Side chain replacements in a nanobody against a SpoVT-AbrB domain protein

The target was a SpoVT-AbrB domain-containing protein from Bacteroidota, or possibly one domain of it: MKIRIKGNSLRYRLTKSDVAKLGSEGFLEERSGFVGKTLVYAIETINGDVLSADYIGDRIVLSIPKTMVDELNNTERVGFNDLNGPVSLLIEKDFTCLDNVEEDQSDNFPNPSLNK

The starting binder was a nanobody (VHH) of 126 residues: EVQLVESGGGLVQPGGSLRLSCAASGFTFSDAAMSWVRQAPGKGLEWIGRINSGDYTKYNPSLKSLVTISRDNSKNTLYLQMNSLRAEDTATYYCARPPRGAPPGGAEAIRYMDYWGQGTTVTVSS

The two are predicted to dock like this:
């Protein structure tokens, strides 16, 4: 799972196993260990219809409706956004990059432009 | 105001079963994650499990085979089903509400609980 923060925007990118784990367990997190402090970025499935995010303690948490998680697992839907909240949000599948040969992409979604 | 009220505690024989209830008010119950925590006499708090608003459950691995957490959003009620009870399961059982984005479980999760019930006591004794 990858996170990008740019100004007042937050983007999550999920691999195949990330989307599957979120669907089966309703929760997904990764940790970044700094000296004396650990940053956590996480996704939690909720019962609702609105994508949202929270910052609590050392945790950045994206809350995603179960219906959106089901759609990511069961369809070719690329992702979801919410541009109306206090932070602009984007969650999407992590597709294979044509130019990135240094990263292990075996768990990435097939790039749609490659599959004809 | 947020209120959490546990019930269903009492005396039960070893090997018995018991279902605890937690009546919730003062918030939109269907939007909240809920947890069960217990404290045995002379011991610290032990996290039992959590159910989130999407009905996903997570359990303490040492208790997973003994407990089931469920919720009824139409009654604003959280449940803890306990089976095959033993003397070491004697404790005060609390329902608690974590804030959104809190850790899903473990001792870390206990530190984040914003609201606690008064507890209900379960005694497992012959």
């Amino acid at each position: 799972m990858k996170i990008r923060i740019k100004g007042n925007s937050l983007r999550y990118r999920l691999t195949k196993s990330d989307v599957a784990k979120l669907g089966s367990e309703g929760f997904l997190e990764e940790r970044s260990g700094f000296v004396g402090k650990t940053l956590v970025y996480a996704i939690e499935t909720i019962n609702g219809d609105v994508l949202s995010a929270d910052y609590i303690g050392d945790r950045i948490v994206l809350s995603i409706p179960k219906t959106m998680v089901d759609e990511l697992n069961n369809t070719e839907r690329v992702g979801f956004n919410d541009l109306n909240g206090p932070v602009s949000l984007l969650i999407e599948k992590d597709f294979t990059c044509l130019d990135n040969v240094e990263e292990d992409q075996s768990d990435n979604f097939p790039n749609p432009s490659l599959n004809k | 105001e947020v209120q959490l009220v546990e019930s269903g505690g009492g005396l039960v024989q070893p090997g018995g079963s018991l279902r605890l209830s937690c009546a919730a008010s003062g918030f939109t119950f269907s939007d909240a994650a809920m947890s069960w925590v217990r404290q045995a006499p002379g011991k610290g708090l032990e996290w039992i499990g959590r159910i989130n608003s999407g009905d996903y459950t997570k359990y303490n691995p040492s208790l997973k085979s003994l407990v089931t957490i469920s919720r009824d959003n139409s009654k604003n009620t959280l449940y803890l089903q306990m089976n095959s009870l033993r003397a070491e399961d004697t404790a005060t059982y609390y329902c608690a509400r974590p804030p959104r984005g809190a850790p899903p479980g473990g001792a870390e999760a206990i530190r984040y609980m914003d609201y606690w019930g008064q507890g209900t006591t379960v005694t497992v004794s012959s």

Numbering is sequential along each chain and follows no antibody scheme. Every structure and binding outcome here came from computation, not from experiment.

The site combined strand residues of the target, including Phe27, Glu44 to Ile46, Asp54, Ile56 and Arg59, with the loop residue Asn47 and the end of a helix around Gly23 to Gly26. From the binder's CDR2, Arg50 formed a salt bridge with target Glu44, while Asn52, Ser53 and Tyr56 hydrogen bonded to the target backbone at Thr45, Asn47 and Gly23, respectively. From CDR3, Arg100 paired with target Asp54, Gly101 and Pro103 met target Arg59, Pro99 and Tyr112 lay against target Ile56, and Pro104 rested on target Phe27. Each mutant was made from, and compared with, the best design at that point, called the parent.

The Pro103Val mutant, set against the parent, was predicted to be a far weaker binder. In CDR3, the proline ring had rested against target Arg59, and with valine the nanobody could not be placed reliably on the target. The two side chains are similar in size and both nonpolar, so the loss may have come from releasing the restraint that proline puts on the loop backbone.

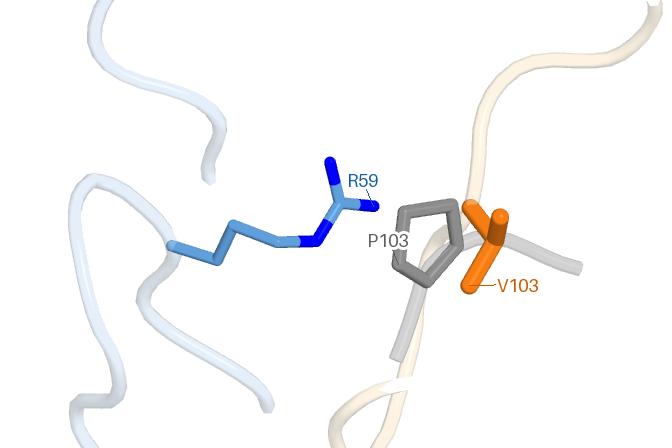
Pro103Val beside target Arg59, with the old side chain in gray, the new one in orange and the target residue in blue. Throughout, dashed lines are the polar contacts of just the one model drawn; the text goes by what most predictions agree on, which may be fewer bonds.

For Gly101Trp, the computed verdict on binding was strongly unfavorable. This CDR3 glycine had hydrogen bonded through its backbone to target Arg59, and the mutant gave no dependable model of the complex. Glycine lets a main chain approach a surface closely and bend in ways other residues resist, and a bulky indole probably prevented one or both.

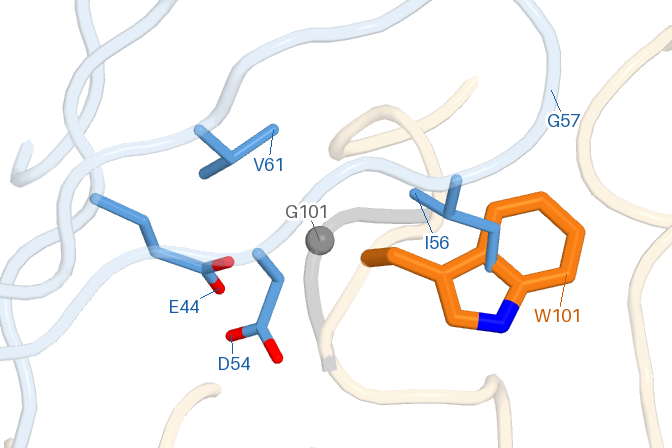
Gly101Trp laid onto the parent's pose, with target Glu44, Asp54, Ile56, Gly57 and Val61.

Next came Ser53Phe in CDR2, and the predicted outcome was essentially no change in affinity. Serine had touched target Asn47 and hydrogen bonded to its backbone, whereas phenylalanine lay against target Ile46, Asn47 and Lys66. Elsewhere, binder Asp31 gained a hydrogen bond to target Asn47 and the backbone of binder Gly101 gained one to target Glu44, while binder Asn52 lost its bond to target Thr45. The gains and losses apparently cancelled, and the parent was kept.

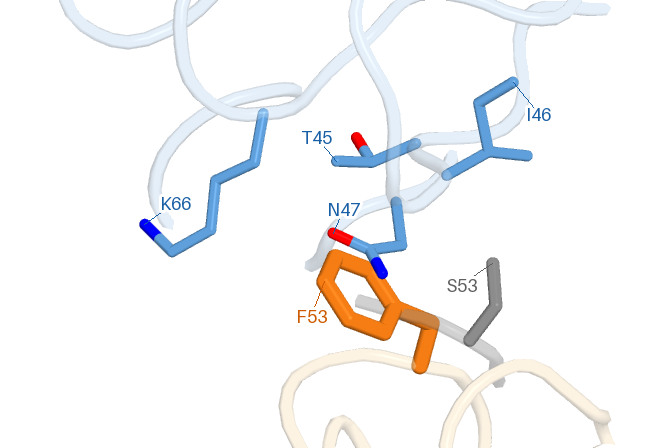
Ser53Phe with target Thr45, Ile46, Asn47 and Lys66.

When Gly54Phe was introduced, the modelled complex was weaker. This CDR2 glycine had only grazed target Thr45, Ile46, Asn47 and Lys66, and the mutant had no well-defined bound position. A phenyl ring may have been more than the space beside those residues could hold.

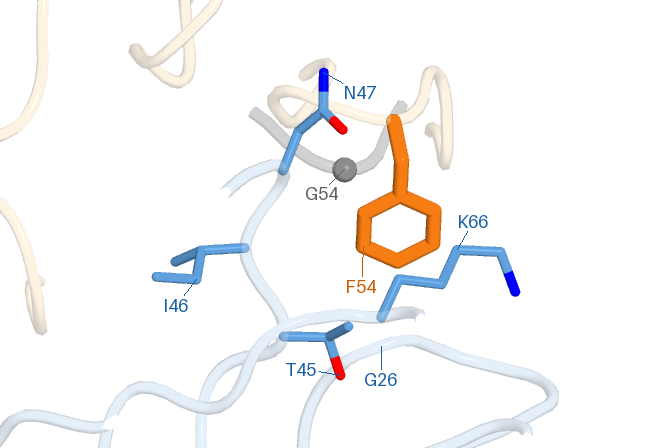
Gly54Phe with target Gly26, Thr45, Ile46, Asn47 and Lys66.

With Ser53Ala, predicted binding was weakened relative to the parent. Alanine lacks the hydroxyl that had bonded to the backbone of target Asn47, and no trustworthy arrangement of the complex emerged. A reasonable reading was that phenylalanine had made up for the same missing bond with a broader contact, which a methyl group could not supply.

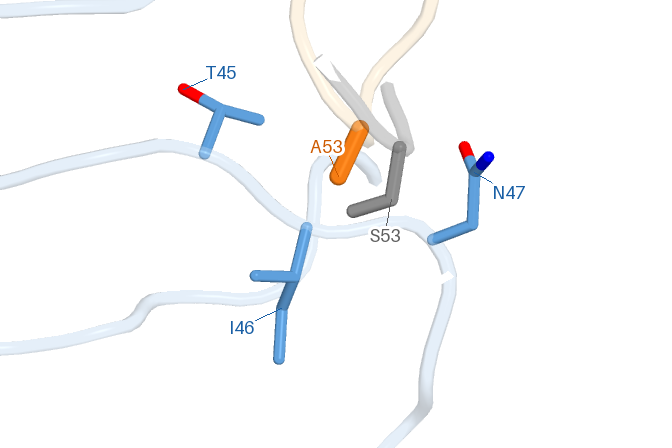
Ser53Ala with target Thr45, Ile46 and Asn47.

The Asp31Ser mutant, compared with the parent, was predicted to be a far stronger binder. This CDR1 aspartate had only brushed target Asn47, and serine made no consistent contact with the target. The one gain was elsewhere, where binder Asn52 settled against target Glu44, so the contacts did not explain the size of the effect. Removing a negative charge near a site bearing several acidic residues may have helped. The Asp31Ser mutant became the parent.

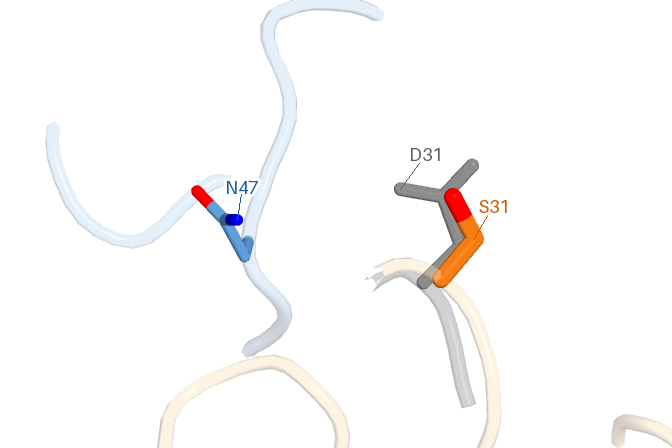
Asp31Ser with target Asn47.

For Tyr56Trp, the predicted effect on binding was very unfavorable. In the parent, this CDR2 tyrosine hydrogen bonded to the backbone of target Gly23 and lay against target Glu25, Gly26 and Thr45. With tryptophan, the binder's placement became uncertain. Backbone carbonyls at the end of a helix often lack partners, and the tyrosine probably held its hydroxyl at a suitable distance from one, a geometry that the wider indole would struggle to copy.

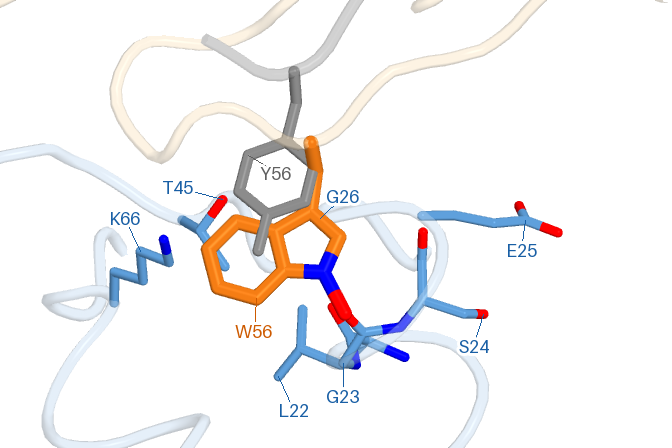
Tyr56Trp with target Leu22 through Gly26, Thr45 and Lys66.

The next replacement was Arg50Lys, and the prediction was a large loss of affinity. Binder Arg50 had formed the salt bridge with target Glu44, and although lysine kept the charge, no convincing complex was obtained. Arginine reaches farther, and its flat guanidinium group can engage both oxygens of a carboxylate, so this pairing seemed to depend on shape as well as charge.

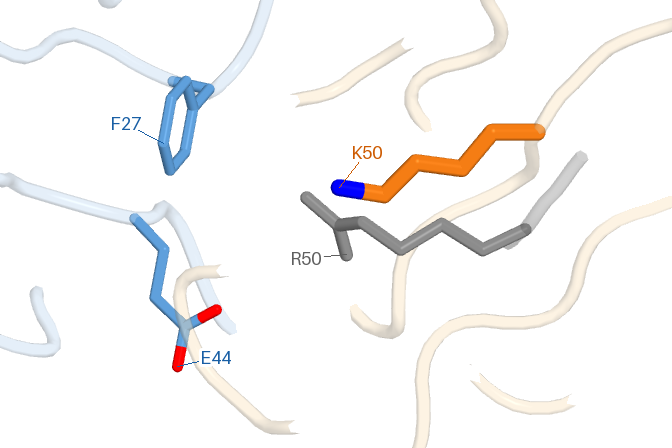
Arg50Lys with target Phe27 and Glu44.

When Ala102Arg was introduced into CDR3, the computed complex was much weaker. Alanine had made only glancing contact with target Ile56 and Arg59, and the mutant could not be positioned with confidence. A long, positive side chain might have been repelled by target Arg59, or might have crowded the neighboring binder residues that held it.

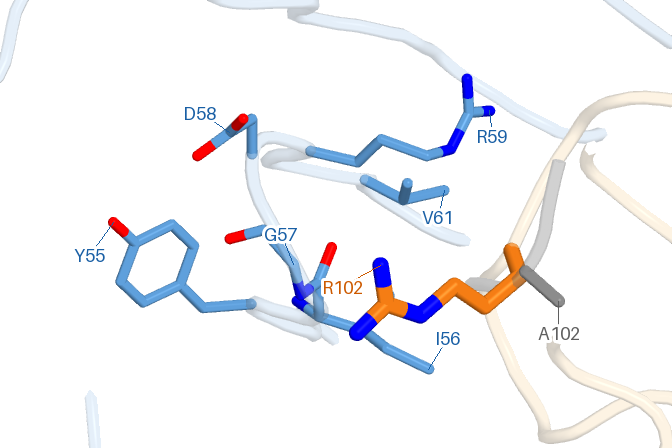
Ala102Arg laid onto the parent's pose, with target Tyr55 through Arg59 and Val61.

With Gly54Met, predicted binding was greatly weakened relative to the parent. Glycine had been just within reach of target Ile46 and Asn47, and methionine left the binding mode unresolved. Since a flexible chain had now lost ground as the rigid phenyl ring had, bulk was a plausible common cause.

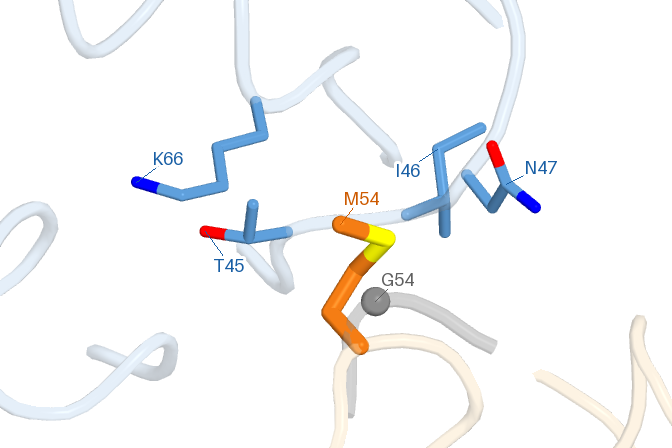
Gly54Met with target Thr45, Ile46, Asn47 and Lys66.

The Ser53Tyr mutant, set against the parent, was expected to bind far more weakly. It gave up the serine that bonded to the backbone of target Asn47, and its model was too uncertain to show any substitute contact. The contrast with the tolerated phenylalanine remained unexplained. The extra hydroxyl may have fitted poorly, but phenylalanine had also been tested with binder Asp31 still present, so the two mutants differed in more than that group.

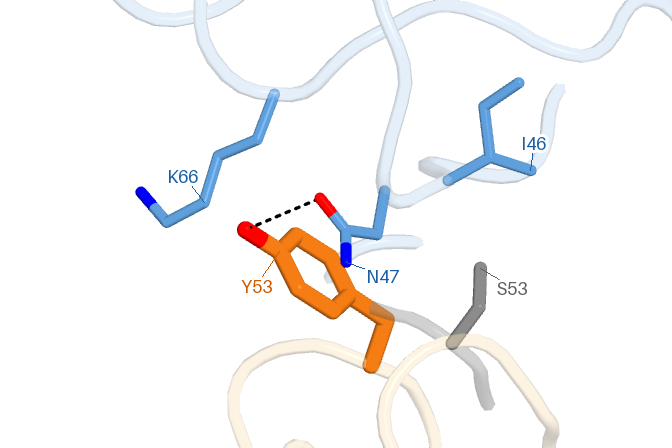
Ser53Tyr with target Ile46, Asn47 and Lys66.

For Tyr56His, the computed binding verdict was strongly unfavorable. No reliable interface took the place of the tyrosine's contacts with target Gly23, Glu25, Gly26 and Thr45. Histidine is aromatic and can donate a hydrogen bond, but it was probably too short to reach the target backbone while covering the same surface.

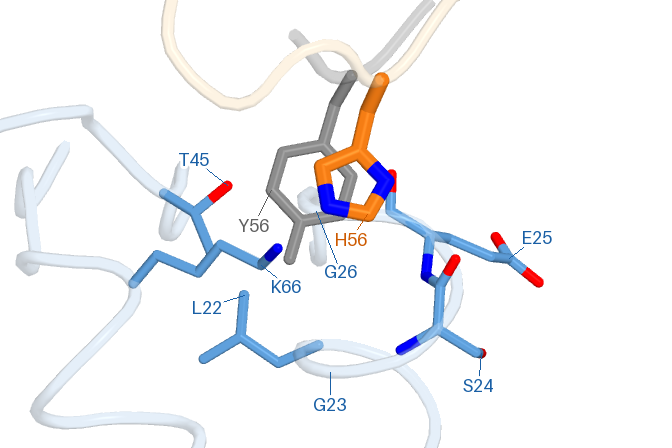
Tyr56His with target Leu22 through Gly26, Thr45 and Lys66.

Then came Tyr56Ser, for which the predicted outcome was a steep loss of affinity. Serine kept a hydroxyl but lacked the ring that had lain against target Glu25, Gly26 and Thr45 and carried that group toward target Gly23. The bound arrangement was again doubtful. Taken with tryptophan and histidine, this suggested that the position needed tyrosine's ring, length and hydroxyl together.

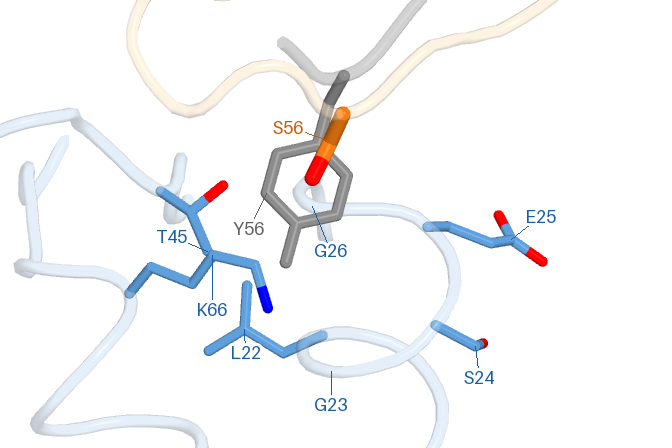
Tyr56Ser with target Leu22 through Gly26, Thr45 and Lys66.

When Gly54Ala was introduced, the modelled complex was tighter. Where glycine had hardly reached target Ile46 and Asn47, the new methyl group sat against Ile46. Binder Tyr56 also gained close contact with target Gly23, while binder Asn52 no longer nestled against target Glu44. The likely explanation was a small gap beside a hydrophobic side chain, with room for a methyl group but not for methionine or phenylalanine. This replacement was carried forward along with Asp31Ser.

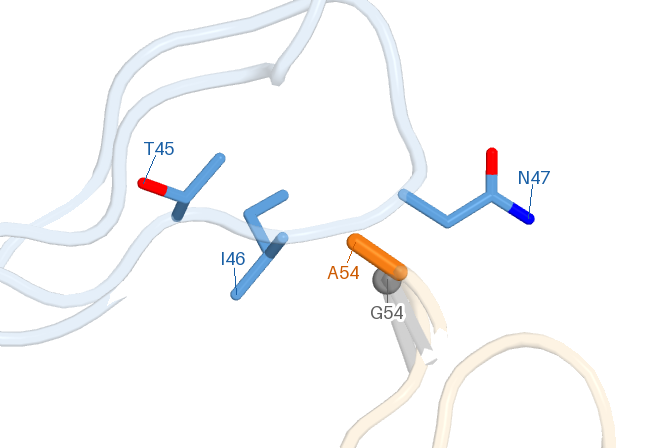
Gly54Ala with target Thr45, Ile46 and Asn47.

With Pro104Tyr in CDR3, predicted binding was about unchanged relative to the parent. Proline had rested on target Phe27. Tyrosine kept that contact, reached target Glu44 and hydrogen bonded to the backbone of target Ile43, and binder Lys58 also came against Phe27. The added contacts brought no clear benefit, perhaps because the loop lost some of proline's rigidity, and the parent was retained.

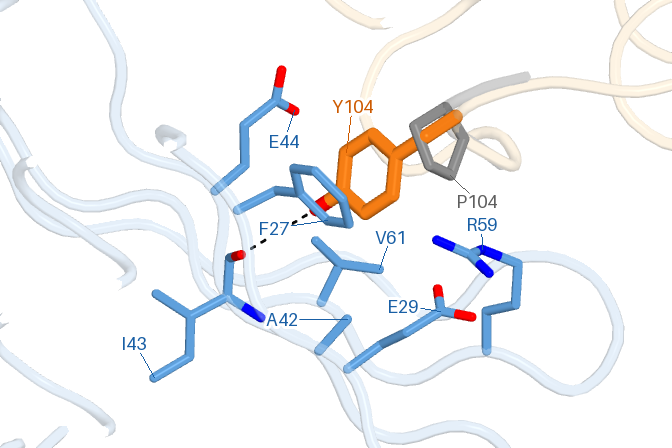
Pro104Tyr with target Phe27, Glu29, Ala42, Ile43, Glu44, Arg59 and Val61.

The best design of the series was Asp31Ser/Gly54Ala, predicted to bind far better than the starting nanobody, although confidence in its modelled interface was only moderate. Its sequence was: EVQLVESGGGLVQPGGSLRLSCAASGFTFSSAAMSWVRQAPGKGLEWIGRINSADYTKYNPSLKSLVTISRDNSKNTLYLQMNSLRAEDTATYYCARPPRGAPPGGAEAIRYMDYWGQGTTVTVSS

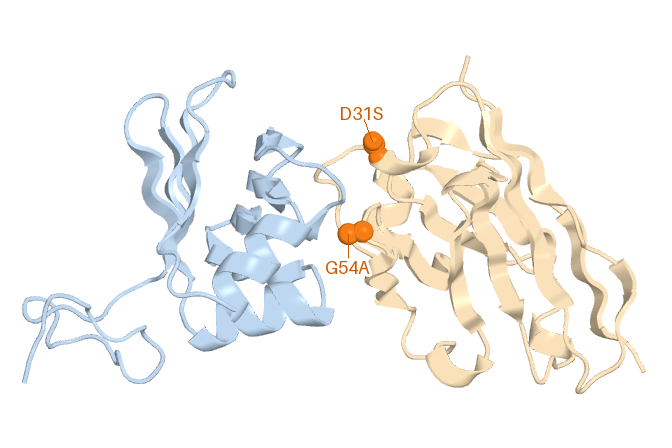
The whole final complex, with the target in pale blue, the binder in pale orange and the Asp31Ser/Gly54Ala side chains as orange spheres.

Against this target, the predictions favored a CDR2 with precisely placed polar groups. Binder position 50 called for arginine opposite target Glu44, and position 56 for tyrosine at the helix end around target Gly23. Serine at 53 bonded to the backbone of target Asn47, and only phenylalanine matched it among the replacements tried. Alanine at 54 suited the space beside target Ile46, and in CDR1 serine was much preferred to aspartate at 31. In CDR3, the predictions favored the compact run of Gly101, Ala102 and Pro103 beside target Arg59, while position 104 accepted either proline or tyrosine over target Phe27.

Other binder residues contributed to the final interface but were never varied: Asn52 bonded to target Glu44 and Thr45, Arg100 engaged target Asp54 and Ser52, and Pro99 and Tyr112 covered target Ile56. The predictions argued against bulky side chains at binder positions 54 and 101, arginine at 102, alanine or tyrosine at 53, and serine at 56. They also disfavored several seemingly conservative exchanges, namely lysine at 50, tryptophan or histidine at 56, and valine at 103.